Client: The site has a proline near the start of a helix, flanked by a tyrosine and a leucine. It belongs to a nucleotidyltransferase domain-containing protein from Sphingobacteriaceae.

The target sequence is: MLKFNSKGLLTPNNNIPCDLDNFKEEFVLNINSNTRTSLFNNYIGYSKALKELVSGQPLLQWIDGSFVTKKPDPEDIDIVTFINSEFLNPLGTNIDSFKYPDSLAQFGVDAYIVKIYTREDKRYPLYVGDQLYWMDKFDKTRRNRNGIKSSKGFIEIIY

My starting minibinder is: MKEEKKRKLLRIMRKIADKVADDDEPVYEKILDAMMAVLDGEDDYKETLEDVIKDLDEEVKKDGNEELKEILKELKEVVKEN

Co-folded model of the target and the binder:
């Protein structure tokens, strides 16, 4: 069961595992709006297309944005997909439409991709740095008008 | 603190790696090595960072890259923290 604080933000302030059915239940069915239905459909369309591009590989995703709050009409859904570099490297520029800003035009989502490197790869620190960057972005809100960031959780799905 | 400082260093160095990846391969390789030294908690990580900072200082002087200059200033401050 997902937990929210009094500000309608997920708790605890980390990557909270969630399956796709519970994700839809909590953020589309339990918070009914045309906006939420549209954003969810965009997420599904994006994730389906990306999975096909990477030959059916499971997609580890971190999902943030106002969509994963109690806000009745959220403005955005932010998606980070972690994919092993061996499936991304052969794609070259074919992956470009799956990344912001093109992902917004093509799929209606703010999307980003992180290459997973194994610990034996000299590039492994790039993966660690990227993971830390997105954790730091997603585990708090943007600054409000008083300059304050609130701690929050975000959703983790294996699509 | 060790873990918080490690995380800050890795995030900052990751940004630097993006700025130099296509333009300065020897400096890029040094950044990857330094990130690994930080990640593994090597006792001499500060010496490794100071070496790459020296090369980055030369890069900033040569190109006048203000964005890299600001990121490098941030790196130097975090290296000095306890």
């Amino acid at each position: 069961m997902l937990k929210f604080n009094s500000k309608g933000l997920l708790t605890p302030n980390n990557n909270i595992p969630c399956d796709l059915d519970n994700f839809k239940e909590e953020f589309v069915l339990n918070i009914n709006s045309n906006t939420r239905t549209s954003l969810f459909n965009n997420y599904i369309g994006y994730s389906k297309a990306l999975k096909e591009l990477v030959s059916g590989q499971p997609l580890l995703q971190w999902i943030d944005g106002s969509f994963v709050t109690k806000k009745p009409d959220p403005e955005d859904i932010d998606i980070v997909t972690f994919i092993n570099s061996e499936f991304l490297n052969p794609l070259g520029t074919n992956i470009d439409s799956f990344k912001y800003p093109d992902s917004l035009a093509q799929f209606g989502v703010d999307a980003y991709i992180v290459k997973i490197y194994t610990r034996e790869d000299k590039r492994y620190p790039l993966y660690v740095g990227d993971q830390l960057y997105w954790m730091d972005k997603f585990d708090k809100t943007r600054r409000n008008r008083n300059g304050i960031k609130s701690s929050k959780g975000f959703i983790e799905i294996i699509y | 603190m060790k873990e918080e400082k490690k995380r800050k260093l890795l995030r900052i160095m990751r940004k630097i790696a993006d700025k130099v990846a296509d333009d300065d391969e020897p400096v890029y390789e040094k950044i990857l090595d330094a990130m690994m030294a930080v990640l593994d908690g090597e006792d001499d990580y500060k010496e490794t960072l100071e070496d790459v900072i020296k090369d980055l200082d030369e890069e900033v002087k040569k190109d006048g890259n203000e964005e890299l200059k600001e990121i490098l200033k941030e790196l130097k401050e975090v290296v000095k923290e306890n």

Consultant: That is the target's Pro125, on a helical stretch from Tyr124 to Asp136, with Arg119 and Lys122 in the preceding loop. Every structure and outcome here is a computed prediction, not a laboratory measurement. Each candidate is compared with the parent, the best design so far.

Client: Is Ala17Met in the binder bad news for binding?

Consultant: No, the prediction is neutral. Ala17, in the first helix, only grazes the target's Leu126, while methionine packs against it. The extra contact brings no clear benefit, so the parent stays.

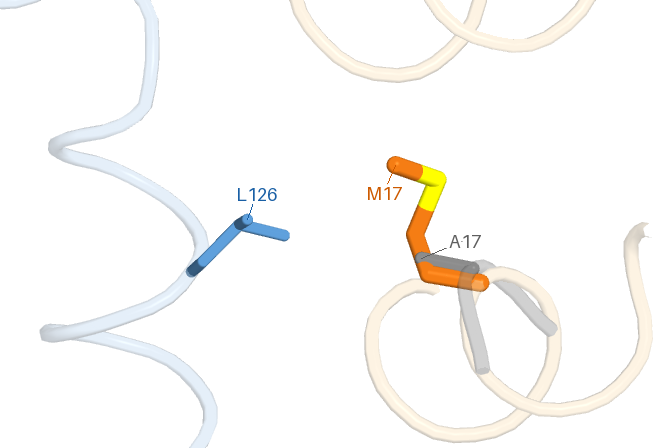
Ala17Met beside the target's Leu126, with the old side chain gray, the new one orange and target residues blue. Throughout, dashed lines are the polar contacts of just the one model drawn; some don't hold up in repeat predictions, and the text doesn't count them.

Client: Is the Arg14Met variant worse at binding than the parent?

Consultant: Yes, it is predicted to be worse. From the first helix, Arg14 hydrogen-bonds to the target's Leu126 backbone, packs against Leu126, Gly129 and Asp130, and forms a salt bridge with Asp130. Methionine keeps only the packing on Gly129 and Asp130. The binder's Arg7 and Arg11 find new salt bridges, but these apparently cannot compensate.

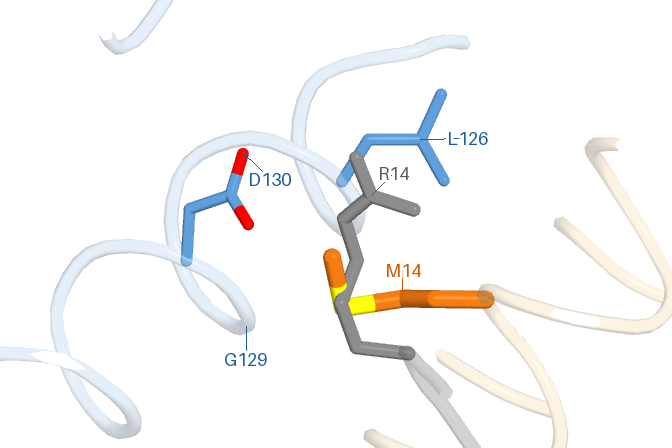
Arg14Met with the target's Leu126, Gly129 and Asp130.

Client: Should I expect Lys46Arg to boost binding?

Consultant: No, expect no change. This position lies in the third helix, where neither side chain makes lasting contact with the target. The binder's Arg11 loses its salt bridge to the target's Asp136 in this model, without an evident cost.

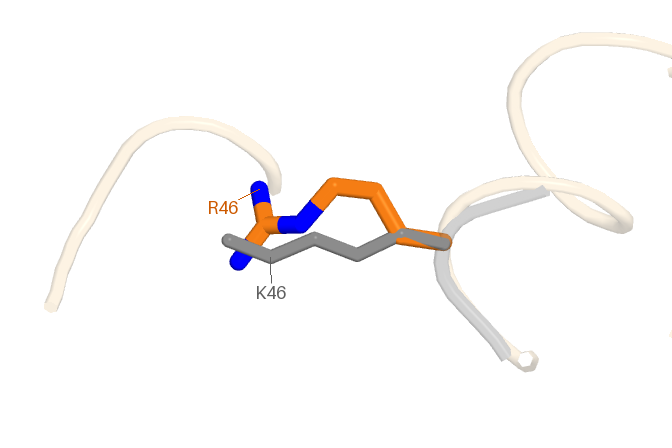
Lys46Arg, with no target residue near enough to draw.

Client: Does Leu39Phe spell trouble?

Consultant: Yes, predicted binding suffers badly. Both side chains reach from the second helix to the target's Tyr124 and Val128, so the contacts alone don't explain it. The rigid aromatic ring may be too bulky for this spot.

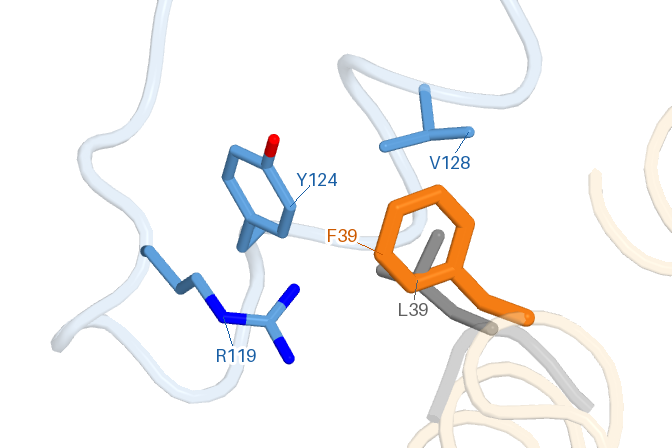
Leu39Phe with the target's Arg119, Tyr124 and Val128.

Client: Is Met35Leu a weaker binder than the parent?

Consultant: Yes, much weaker in the prediction. Met35, in the second helix, rests on the target's Pro125, and so does leucine. With the partner unchanged, I can only infer that a flexible, unbranched chain fits the proline ring better.

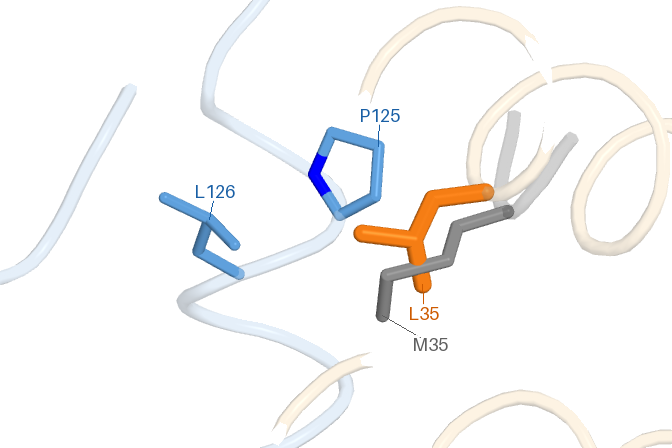
Met35Leu with the target's Pro125 and Leu126.

Client: Is a boost likely from Arg11Asn?

Consultant: No, expect a decline. Arg11, in the first helix, lies against the target's Leu132, Tyr133 and Asp136 and forms a salt bridge with that aspartate. Asparagine merely brushes Tyr133, probably lacking both the reach and the charge for this patch.

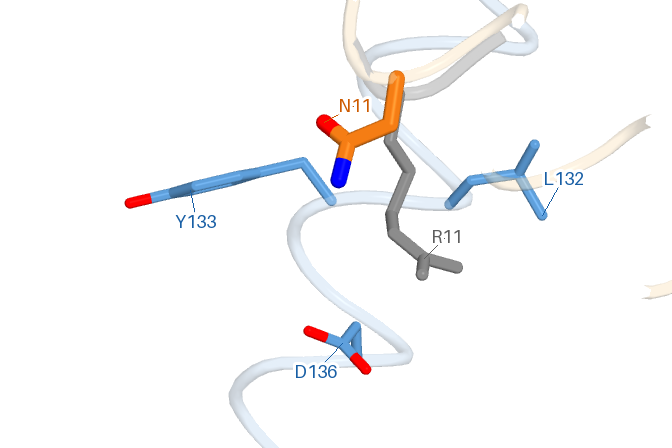
Arg11Asn with the target's Leu132, Tyr133 and Asp136.

Client: Is Leu39Ile bad news?

Consultant: No, good news: predicted binding rises. Isoleucine keeps leucine's contacts with the target's Tyr124 and Val128 and adds Pro125, while the binder's Met36 gains packing against Arg119. Taken with the phenylalanine result, this suggests that shape matters more than added bulk. This candidate becomes the parent.

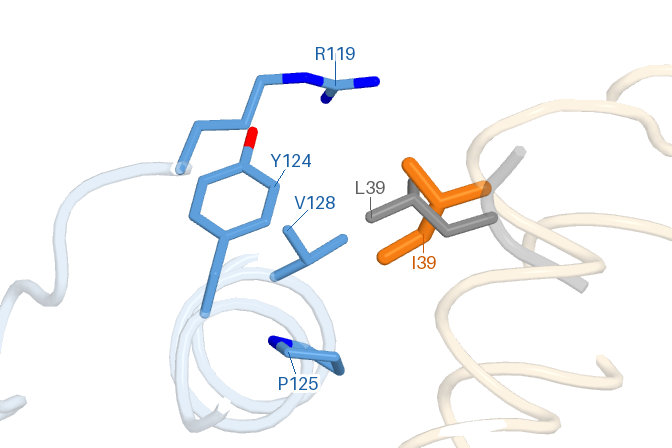
Leu39Ile with the target's Arg119, Tyr124, Pro125 and Val128.

Client: Does Met36Arg bind worse than this new parent?

Consultant: No, the two are predicted to be equivalent. Met36, in the second helix, packs against the target's Arg119, Tyr124 and Pro125. Arginine keeps Tyr124 and hydrogen-bonds to the backbone of Arg119 and Asp121, but brings its positive charge close to that of Arg119. Gains and losses plausibly cancel, and methionine stays.

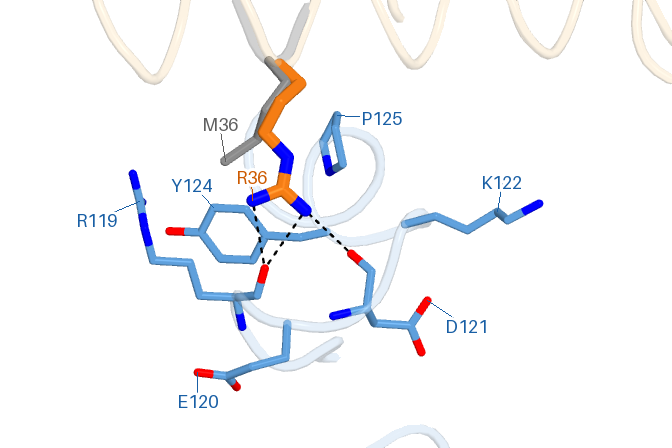
Met36Arg with the target's loop from Arg119 to Lys122, plus Tyr124 and Pro125.

Client: Should I expect Leu32Gly to help?

Consultant: No, expect a steep decline. Leu32, in the second helix, covers the target's Leu126, whereas glycine only skims Pro125. The binder's Met36 also loses contact with Arg119. Removing the side chain probably leaves a gap, and glycine may loosen the helix too.

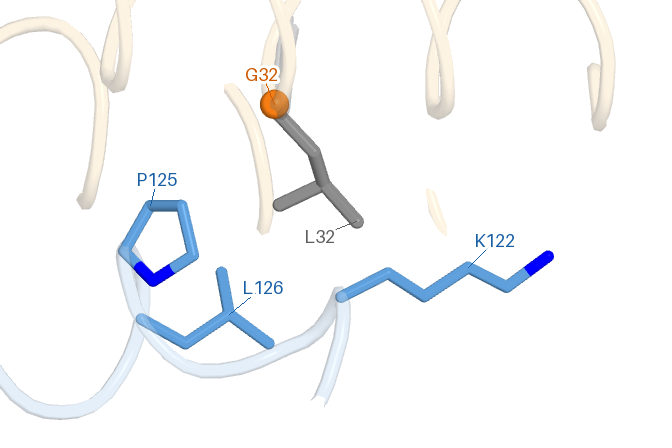
Leu32Gly with the target's Lys122, Pro125 and Leu126.

Client: Would Leu32Lys hurt binding?

Consultant: No, it is neutral in the prediction. Lysine still packs against the target's Leu126, presumably through the hydrocarbon part of its chain. The binder's Glu29 loses its salt bridge to Lys122 and Met36 loses Arg119, without a clear penalty. Covering Leu126 seems to be what counts here. The parent keeps leucine.

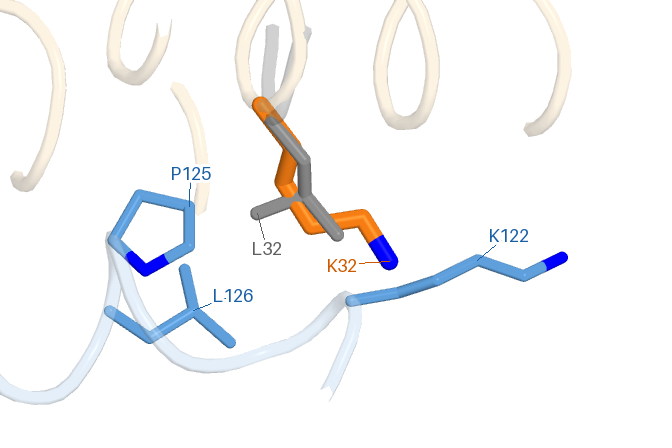
Leu32Lys with the target's Lys122, Pro125 and Leu126.

Client: Is the Asp51Glu variant worse than the parent?

Consultant: No, it is modelled as equivalent. The replacement keeps the negative charge in the third helix, and neither residue engages the target steadily.

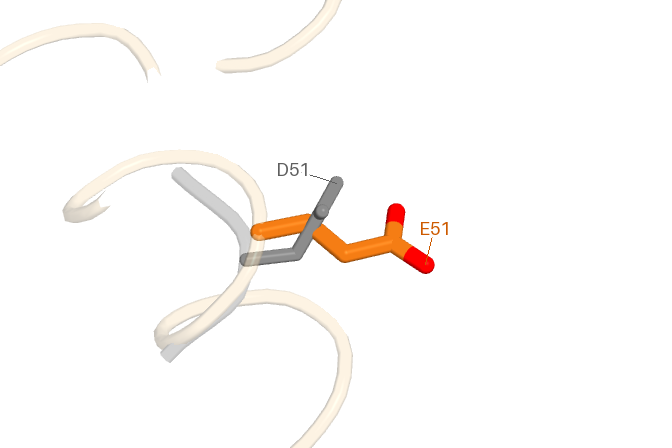
Asp51Glu, with no target residue within drawing range.

Client: Can I expect a boost from Arg14Gln?

Consultant: No, expect a large drop. Glutamine keeps the hydrogen bond to the target's Leu126 backbone and the packing on Gly129, but trades the Asp130 salt bridge for a hydrogen bond and stops packing against Leu126 and Asp130. The binder's Leu10 and Arg11 also lose Leu132, as they do with methionine here. Arginine's combination of length and charge seems to seat this helix.

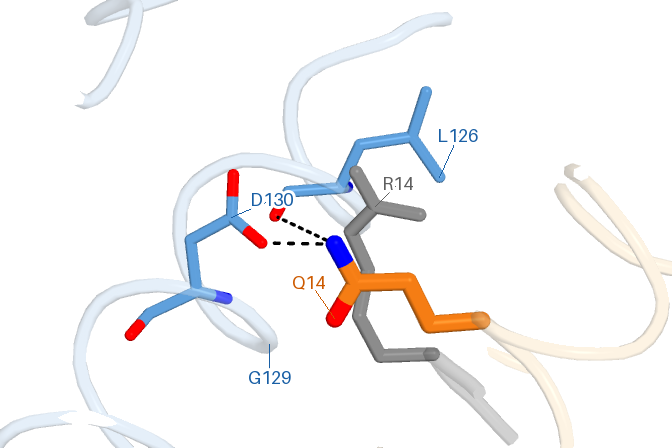
Arg14Gln with the target's Leu126, Gly129 and Asp130.

Client: Is Tyr28Glu bad for binding?

Consultant: No, the forecast is neutral. Tyr28, in the second helix, has only a glancing contact with the target's Leu126, and glutamate has no persistent one. The ring apparently adds little, and the parent is unchanged.

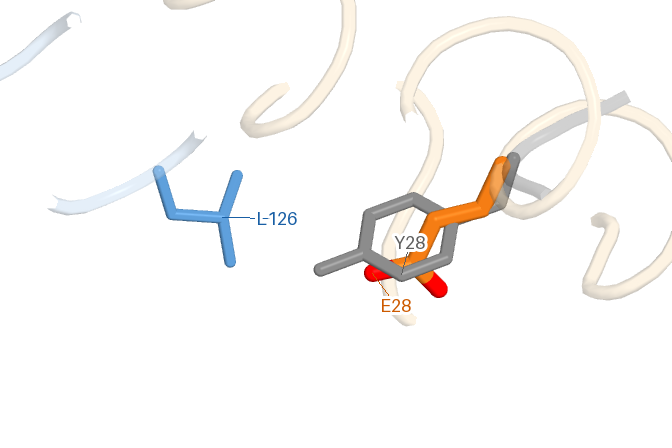
Tyr28Glu near the target's Leu126.

Client: Does Leu10Ala fall behind the parent?

Consultant: Yes, far behind in predicted binding. Leu10, in the first helix, packs against the target's Leu132, while alanine hardly reaches Leu132 or Gly129. The binder's Met36 loses Arg119 as well. A methyl group is probably too small to maintain this hydrophobic pairing.

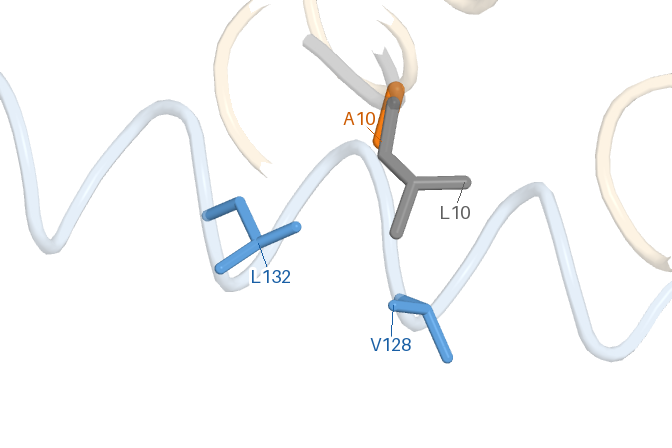
Leu10Ala with the target's Val128 and Leu132.

Client: Should Arg11Ala improve binding?

Consultant: No, a decline is predicted. Alanine gives up arginine's packing on the target's Leu132, Tyr133 and Asp136, along with the salt bridge, and makes no stable contact instead. Although it suits helices, it seems too short to reach.

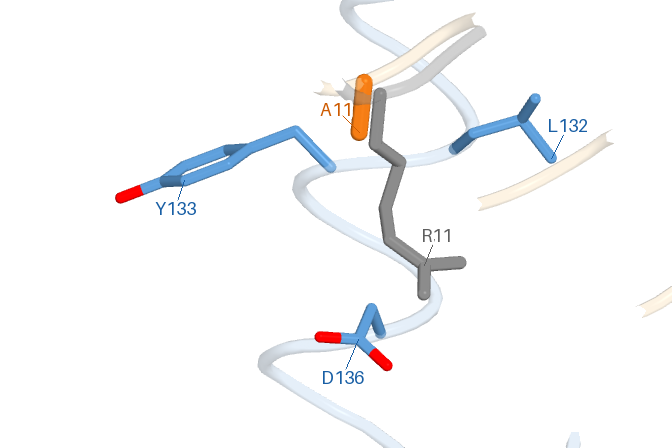
Arg11Ala with the target's Leu132, Tyr133 and Asp136.

Client: Is Arg11Asn bad news now that the parent carries Ile39?

Consultant: Yes, predicted binding suffers again. Asparagine only brushes the target's Gly129, Leu132 and Tyr133, with no salt bridge to Asp136. Both replacements at this position remove length and charge together, so their contributions cannot be separated.

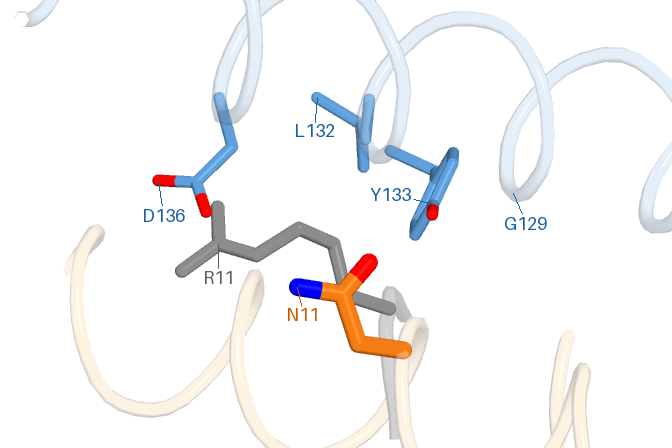
Arg11Asn with the target's Gly129, Leu132, Tyr133 and Asp136.

Client: Is the Arg7Asn variant worse than the parent?

Consultant: No, it is predicted to be better, and it becomes the parent. Both residues pack against the target's Leu132 from the first helix, so the contacts don't account for the gain. Arg7 has no salt bridge in the previous parent, which may make its charge dispensable.

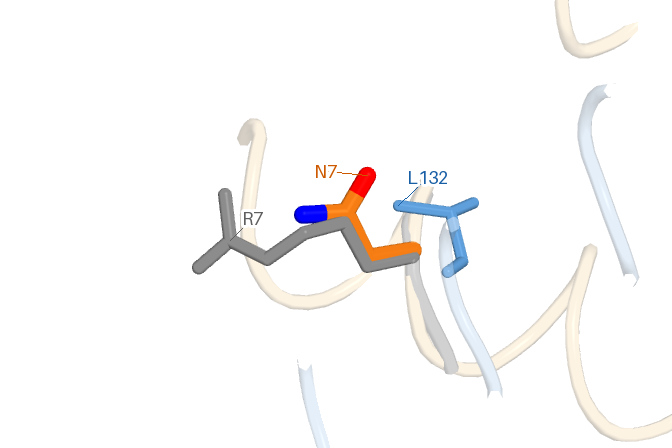
Arg7Asn beside the target's Leu132.

Client: Which design comes out best overall?

Consultant: The one carrying Leu39Ile and Arg7Asn. It is predicted to bind better than the starting design, and its interface is modelled with confidence.

Its sequence is: MKEEKKNKLLRIMRKIADKVADDDEPVYEKILDAMMAVIDGEDDYKETLEDVIKDLDEEVKKDGNEELKEILKELKEVVKEN

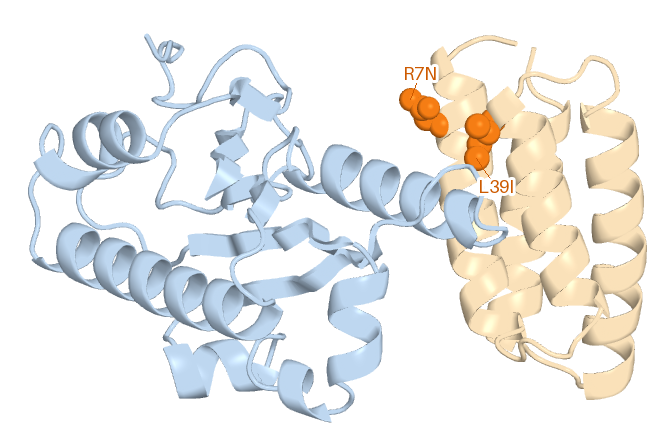
The final complex, with the target pale blue, the binder pale orange and the side chains that differ from the start as orange spheres.

Client: So what does this target want from a binder?

Consultant: The predictions favor well-fitted hydrophobic side chains along its helix, with long, positive ones reaching its aspartates. On the binder's first helix, that means Leu10 against the target's Leu132, Arg14 at the Leu126 backbone and Asp130, and Arg11 across Leu132, Tyr133 and Asp136. At position 7, asparagine is preferred to arginine.

On the second helix, they favor Met35 against the target's Pro125, Ile39 against Tyr124, Pro125 and Val128, and enough hydrocarbon at position 32 to cover Leu126, whether from leucine or lysine. The binder's Glu29 and Asp40 pair with the target's Lys122 and Arg119, though neither is replaced to test its worth. Positions 17, 28, 36, 46 and 51 tolerate the replacements tried.

The changes to avoid, by these predictions, are stripping back the side chain at 10 or 32, putting shorter, neutral residues at 11 or 14, and using phenylalanine at 39 or leucine at 35, even though those two keep the same target partners.